The starting design is a nanobody with no settled position on its target, an AraC/XylS-type helix-turn-helix domain protein from Pseudomonas syringae group genomospecies 3. All structures here are computed, and every change in binding is a model's judgement of the interface, not a measurement.

Target: MTRDGYRDKGIVRAIEWLKLHYDEPLHVAQLAQLSGMASSTLHHNFRKLTGTSPVQYQKSLRLQAARSLMLTERVDVNTAALRVGYESVAQFGREYARRFGAPPSRDIRYARETGGRRD

Starting nanobody: EVQLVESGGGLVQPGGSLRLSCAASDYTFSLAIMGWYRQAPGKGREFVAAIRNNGAAIYADSVKGRFTISRDNSKNTVYLQMNSLRAEDTAVYYCAAIGPGESPYAYWGQGTQVTVSS

Computed backbone of the complex, before any changes:
């Protein structure tokens, strides 16, 4: 197995794990073990393949899932934040606004008025 | 099917304490979130606190430092320890739970009255 092929398989496993477990606290050592890498090597290779860090990747998954819950499932902001793994609604709101350009309630209202499109 | 039964409400003086309990008929840990909402007369239902099955909890700003939410997953029971109660905490307190998945569906109890009055 080539070095690149082995590295790519390890990062794919890490991504798949994150997609299933984004709502749990991220333990970099556990993710590194799953990927077959040391923690520093995981961070480097994860960024090389995905363009971002494992922590930022998880944050993106959390925020996207929370938006889906609020928009399509009508879940309130507090429940959505907790559901995706935030322990602070204030932090959730700030990170959400940074990612989507508006606070949760404003973003959801706008998305519903425009038929849900946000490309 | 999940049925939620609240208990522990009552009349208490300002500064006093109450402990609310809510037991779910379904004993599985698949109840991802359990929590408490309250509704004062003439007002909308407001969030108080919620807790995930892994113990992570969030609180409304108005109750932080005074209320503590906890859960016993083996009994599908959530608790709300309410300390330093104030008149503005007077409300019907509703237990709520969210099942597995990404559903807006919530199981709701019938509520228990908490009255803070001298």
């Amino acid at each position: 197995m080539t070095r690149d092929g082995y590295r790519d398989k390890g990062i794919v496993r890490a991504i798949e794990w994150l997609k299933l477990h984004y709502d749990e606290p991220l333990h970099v050592a556990q993710l590194a073990q799953l990927s077959g890498m040391a923690s520093s090597t995981l961070h480097h290779n994860f960024r090389k393949l995905t363009g971002t860090s494992p922590v930022q990747y998880q944050k993106s998954l959390r925020l996207q899932a929370a938006r889906s819950l609020m928009l399509t499932e009508r879940v309130d902001v507090n429940t959505a934040a907790l559901r995706v793994g935030y322990e602070s609604v204030a932090q959730f709101g700030r990170e959400y606004a940074r990612r989507f350009g508006a606070p949760p309630s404003r973003d959801i209202r706008y998305a519903r008025e425009t038929g849900g499109r946000r490309d | 099917e999940v049925q939620l039964v609240e208990s522990g409400g009552g009349l208490v003086q300002p500064g006093g304490s109450l402990r609310l309990s809510c037991a779910a008929s379904d004993y599985t840990f698949s109840l991802a979130i359990m929590g408490w909402y309250r509704q004062a007369p003439g007002k909308g239902r407001e969030f108080v606190a919620a807790i995930r099955n892994n113990g992570a909890a969030i609180y409304a700003d108005s109750v932080k430092g005074r209320f503590t939410i906890s859960r016993d997953n083996s009994k599908n029971t959530v608790y709300l320890q309410m300390n330093s109660l104030r008149a503005e905490d007077t409300a019907v307190y509703y237990c709520a739970a969210i099942g597995p998945g990404e559903s807006p569906y919530a199981y709701w109890g019938q509520g228990t009255q908490v009255t803070v009055s001298s």

Numbering runs sequentially along each chain, without an antibody scheme. Replacements are always in the nanobody, and each mutant is built on and compared with the template, the best design so far.

P100A removes a rigid CDR3 proline with no assignable contacts. Predicted affinity turns out lower. Alanine should free the backbone, but the nanobody remains unsettled.

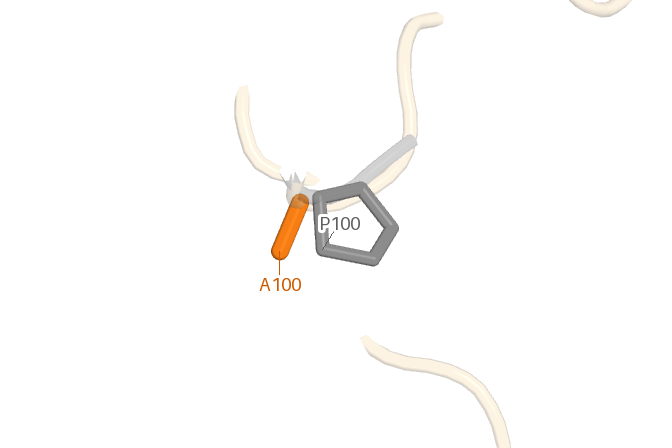
P100A, with no target residue in range; close-ups show old side chains in gray, new ones in orange and target residues in blue. In every panel, a dashed line is a polar contact in that particular model; the discussion ignores those that don't recur across predictions.

When A56D puts a negative charge at a CDR2 position with no known partner, predicted binding weakens. No reliable pose emerges to show why.

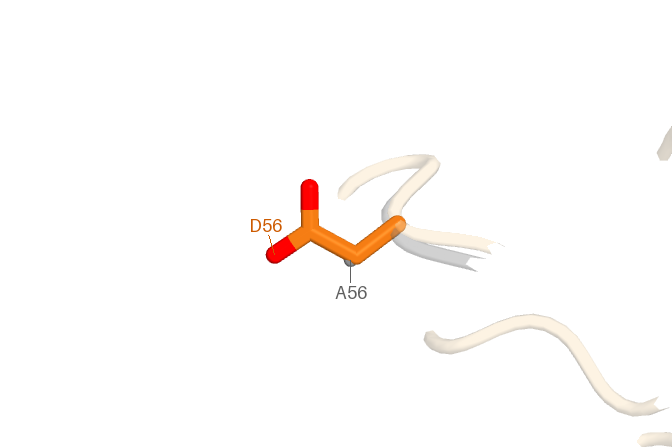
A56D, with no target residue close enough to draw.

R52N, I98S and S103Y together remove a CDR2 charge and change two CDR3 side chains, none with defined contacts. In a word, the prediction is worse. Placement stays uncertain, and no single replacement can be blamed.

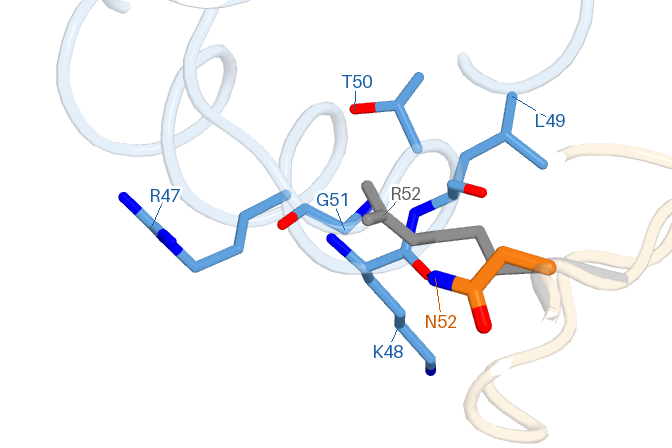
R52N beside target residues R47 to G51.

I58K swaps a hydrophobic CDR2 residue, also without a known partner, for a long, positive one. Afterward, predicted affinity is lower, with no dependable contacts to interpret.

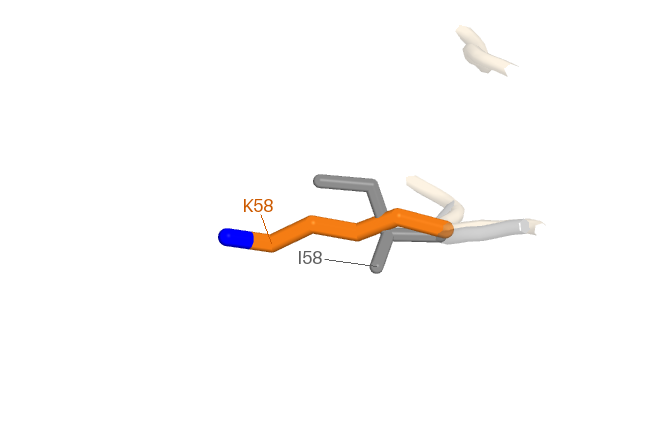
I58K, with no target residue close enough to draw.

A50L enlarges a small CDR2 residue whose contacts are likewise undefined. Computed affinity comes out lower, and the added bulk fails to anchor the nanobody.

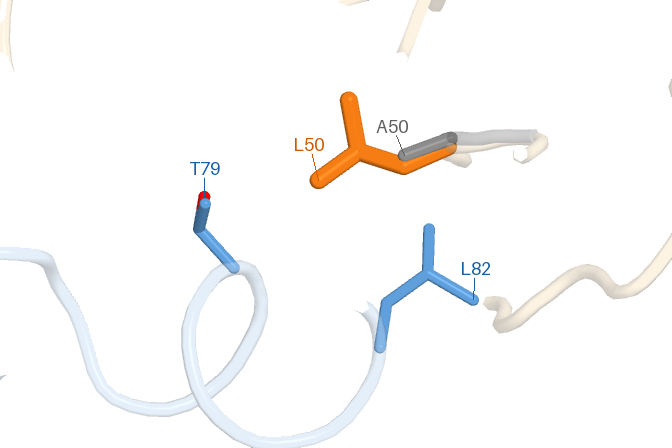
A50L near target T79 and L82.

When I58F puts an aromatic ring in place of the unplaced isoleucine, modelled binding weakens. The pose is still unreliable, so it is unclear why neither lysine nor phenylalanine suits this position.

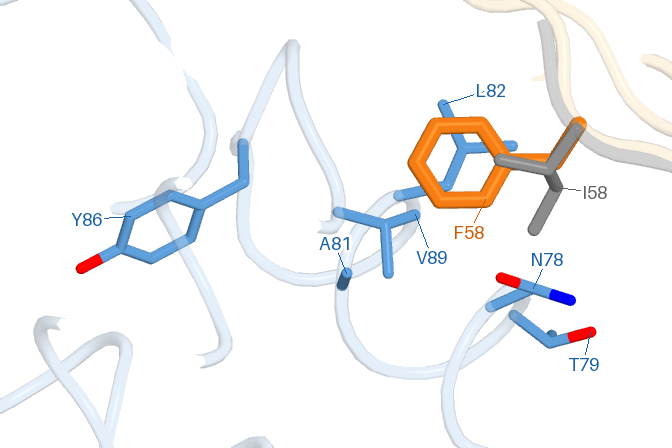
I58F near target N78, T79, A81, L82, Y86 and V89.

A50W tries a much larger side chain at the partnerless alanine. The predicted verdict is worse, again without a settled pose. Since leucine also loses, room here may be limited.

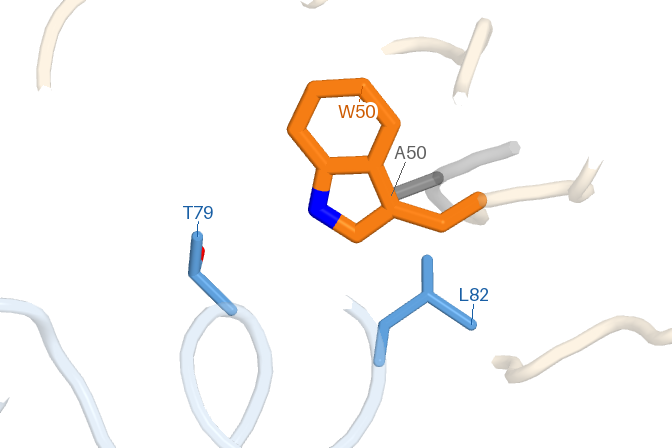
A50W near target T79 and L82.

P100S replaces the CDR3 proline, which has no defined contacts, with a small polar residue. After it, predicted affinity is far higher, and this mutant becomes the template. The nanobody now has a credible pose, with S100 grazing target R83. So light a contact cannot explain the gain, nor can losing proline alone, given the alanine result. The hydroxyl may favor a useful loop shape.

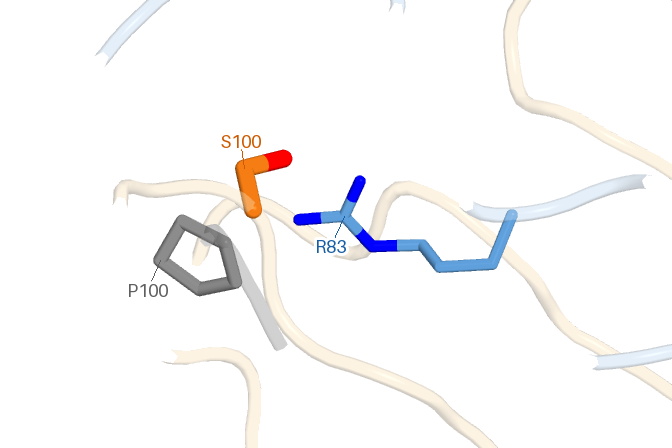
P100S beside target R83.

A50L, I51N and R52A change CDR2 together. In the template, A50 brushes target T79 and L82, and I51 brushes L82. R52 lies against target L82 and hydrogen-bonds to the backbone of D23 and L82. Predicted affinity turns out far lower, and the defined pose is gone. Losing arginine's long reach and hydrogen-bond donors is a plausible cause, but leucine at 50 has already lost alone, and I51N may contribute too.

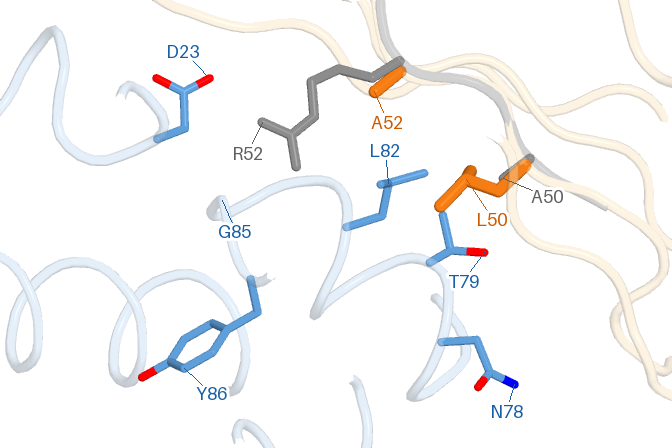
R52A and A50L among target D23, N78, T79, L82, G85 and Y86.

A56M and A57H in CDR2 come with S103P in CDR3. Of the old residues, only A56 reaches the target, lightly, at L82. With these introduced, predicted binding improves, and all three enter the template. M56 rests against target L82 and E87, while H57 and P103 make no steady contact. The backbone of S100 gains a hydrogen bond to target R83, and E102 leaves target K19 to pack against and hydrogen-bond with Y22. Methionine's flexible, nonpolar chain may fill space that alanine leaves empty, and proline may stiffen CDR3, but their contributions cannot be separated.

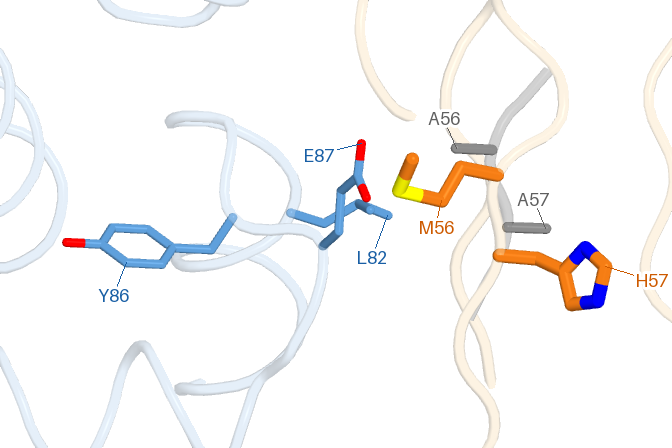
A56M and A57H near target L82, Y86 and E87.

Y105F removes the hydroxyl from a CDR3 tyrosine lying against target E73. The predicted effect is neutral, and the template keeps tyrosine. Phenylalanine only grazes E73, so neither the hydroxyl nor that close fit appears essential in this pose.

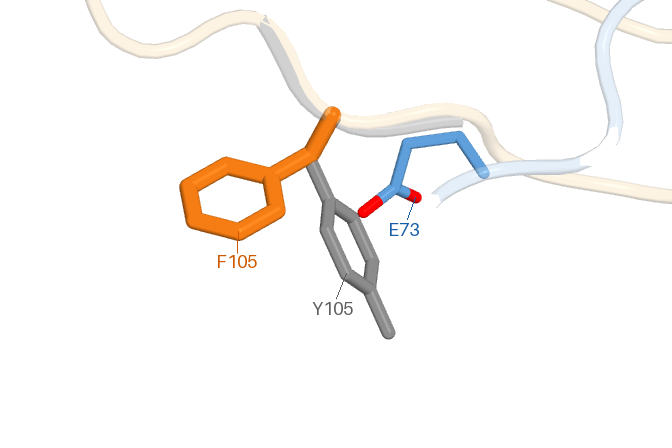
Y105F beside target E73.

E102S, P104G and Y105W rework CDR3. E102 has its contacts with target Y22 and a salt bridge to R83, P104 sits against target L69 and R83, and Y105 leans on target E73. After these replacements, predicted affinity is lower. S102 only brushes R83, G104 has no steady contact, and W105 packs and hydrogen-bonds at target T79.

The pose also shifts: M56 gains target G85 and I58 gains target E87 and S88, while framework Y37 and F47 stop packing on target D76 and Y37 loses its hydrogen bond to T79. The new contacts apparently fail to repay the losses, and glycine may loosen the loop, though no single cause is isolated.

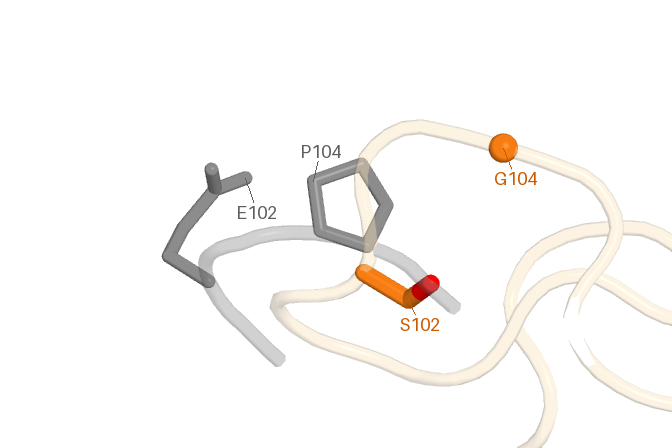
E102S and P104G, with no target residue close enough to draw.

P104N replaces only the proline that sits against target L69 and R83. Predicted affinity turns out higher, and N104 joins the template. It hydrogen-bonds to the backbone of target E73 and R74 and rests on V75. The pose shifts here too, bringing M56 onto target G85 and I58 onto E87 and S88, while I33 loses its packing on target L82, and Y37 and F47 lose theirs on D76. The previous mutant makes similar CDR2 gains and still loses, so the likelier benefit is the asparagine amide, which can bond to exposed backbone as neither proline nor glycine can through a side chain.

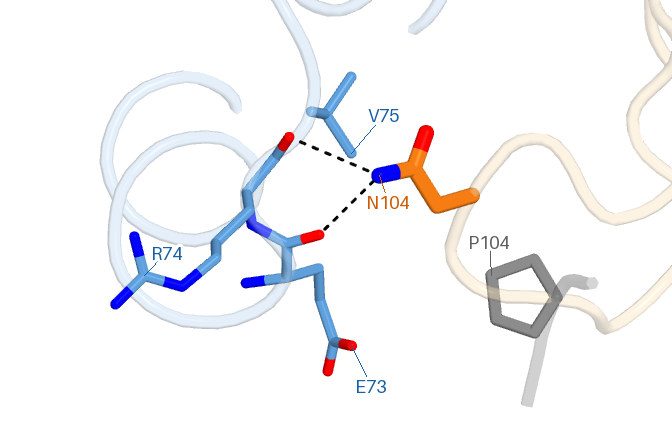
P104N beside target E73, R74 and V75.

When S100V replaces the serine, which now has no steady target contact, predicted binding weakens. Valine makes none either, so contacts do not explain the loss. Serine has outdone proline, alanine and valine, consistent with a small polar residue helping to shape CDR3.

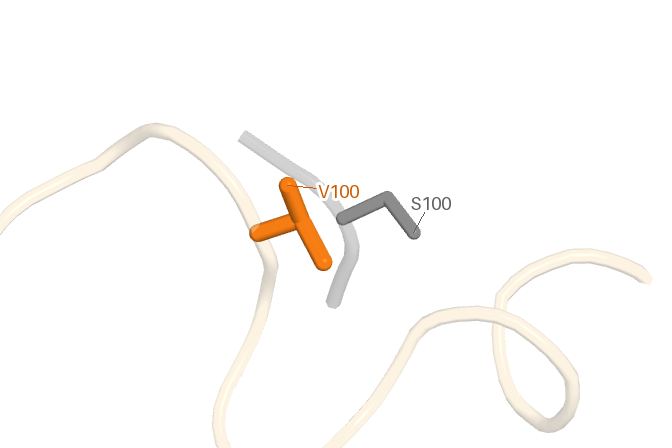
S100V, with no target residue close enough to draw.

A32P in CDR1 accompanies G101D and E102S in CDR3. A32 and G101 have no steady contacts, and E102 now only grazes target R83. The prediction is neutral, and the template stands. P32 and D101 stay clear of the target and S102 keeps the light touch, suggesting that these positions are peripheral.

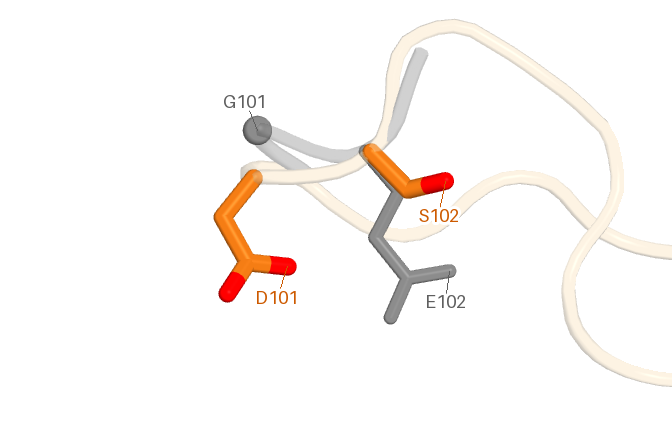
E102S and G101D, with no target residue close enough to draw.

E102S alone removes the charge from the glutamate grazing target R83. After it, predicted affinity is about the same, and E102 stays. Serine also grazes R83, and nanobody I33 regains target L82. The glutamate's earlier salt bridge is already absent in this pose, which probably makes the charge dispensable.

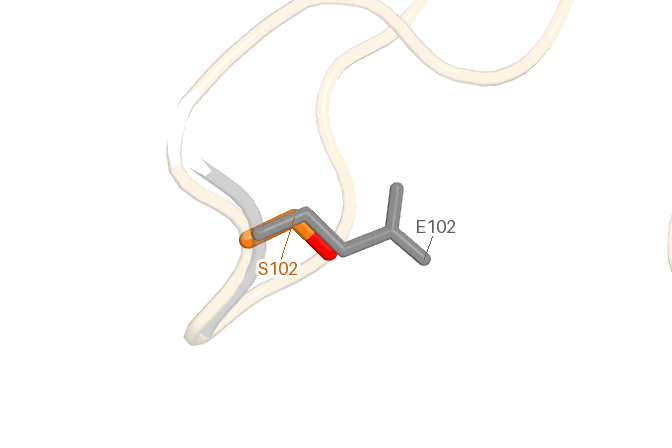
E102S, with no target residue close enough to draw.

Y105K replaces a tyrosine that, in the current template, packs against and hydrogen-bonds to target T79. Predicted affinity turns out far lower, and the mutant is dropped. K105 finds no steady partner. P103 loses its packing on target E73 and its backbone hydrogen bond to R83, and N104 loses its bond to the E73 backbone. I33 picks up target L82, but R52 comes close to the like-charged target R83. Given that phenylalanine is tolerated in the earlier pose, a ring here probably braces this stretch of CDR3 in a way flexible lysine cannot.

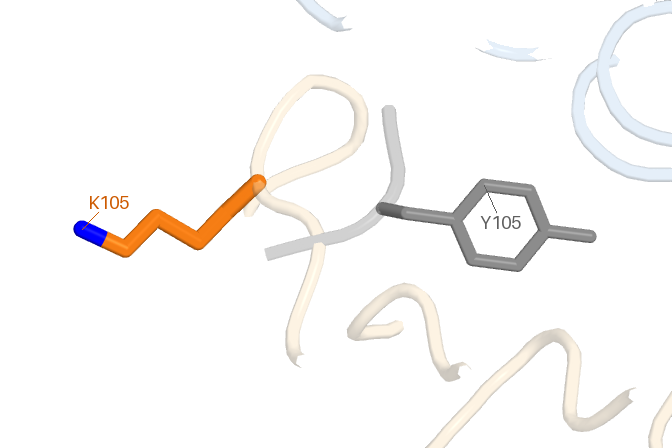
Y105K, with no target residue close enough to draw.

The best design overall carries P100S, A56M, A57H, S103P and P104N. It has a confidently modelled interface and is predicted to bind far better than the start.

Final nanobody: EVQLVESGGGLVQPGGSLRLSCAASDYTFSLAIMGWYRQAPGKGREFVAAIRNNGMHIYADSVKGRFTISRDNSKNTVYLQMNSLRAEDTAVYYCAAIGSGEPNYAYWGQGTQVTVSS

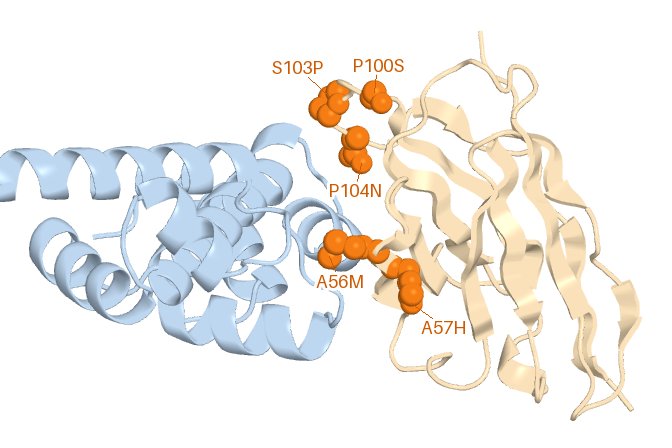
The final complex, with the target pale blue, the nanobody pale orange and side chains that differ from the start as orange spheres.

The predictions favor a binder that combines packing along the target's E73 to V89 stretch with hydrogen bonds to its exposed loop backbone. In CDR2, R52 bonds to the backbone of target D23 and L82 and forms a salt bridge with D23. Nonpolar M56 covers target G85 and E87, I58 covers L82 and E87 to V89, and the H57 backbone bonds to E87. Framework Y37 hydrogen-bonds to target D76 and T79, F47 meets target N78, and CDR1's I33 rests on target R83, though these three are never varied.

In CDR3, the predictions favor serine at 100, an amide at 104 for the target's E73 and R74 backbone, and an aromatic ring at 105, where tyrosine engages target T79. P103 supplies packing on target E73 and a backbone bond to R83, while positions 32, 101 and 102 appear tolerant. The clearest things to avoid are lysine at 105, alanine or valine at 100, and changing 50 to 52 together. On weaker evidence, from designs without a settled pose, the predictions also disfavor bulk at 50, aspartate at 56, and lysine or phenylalanine at 58.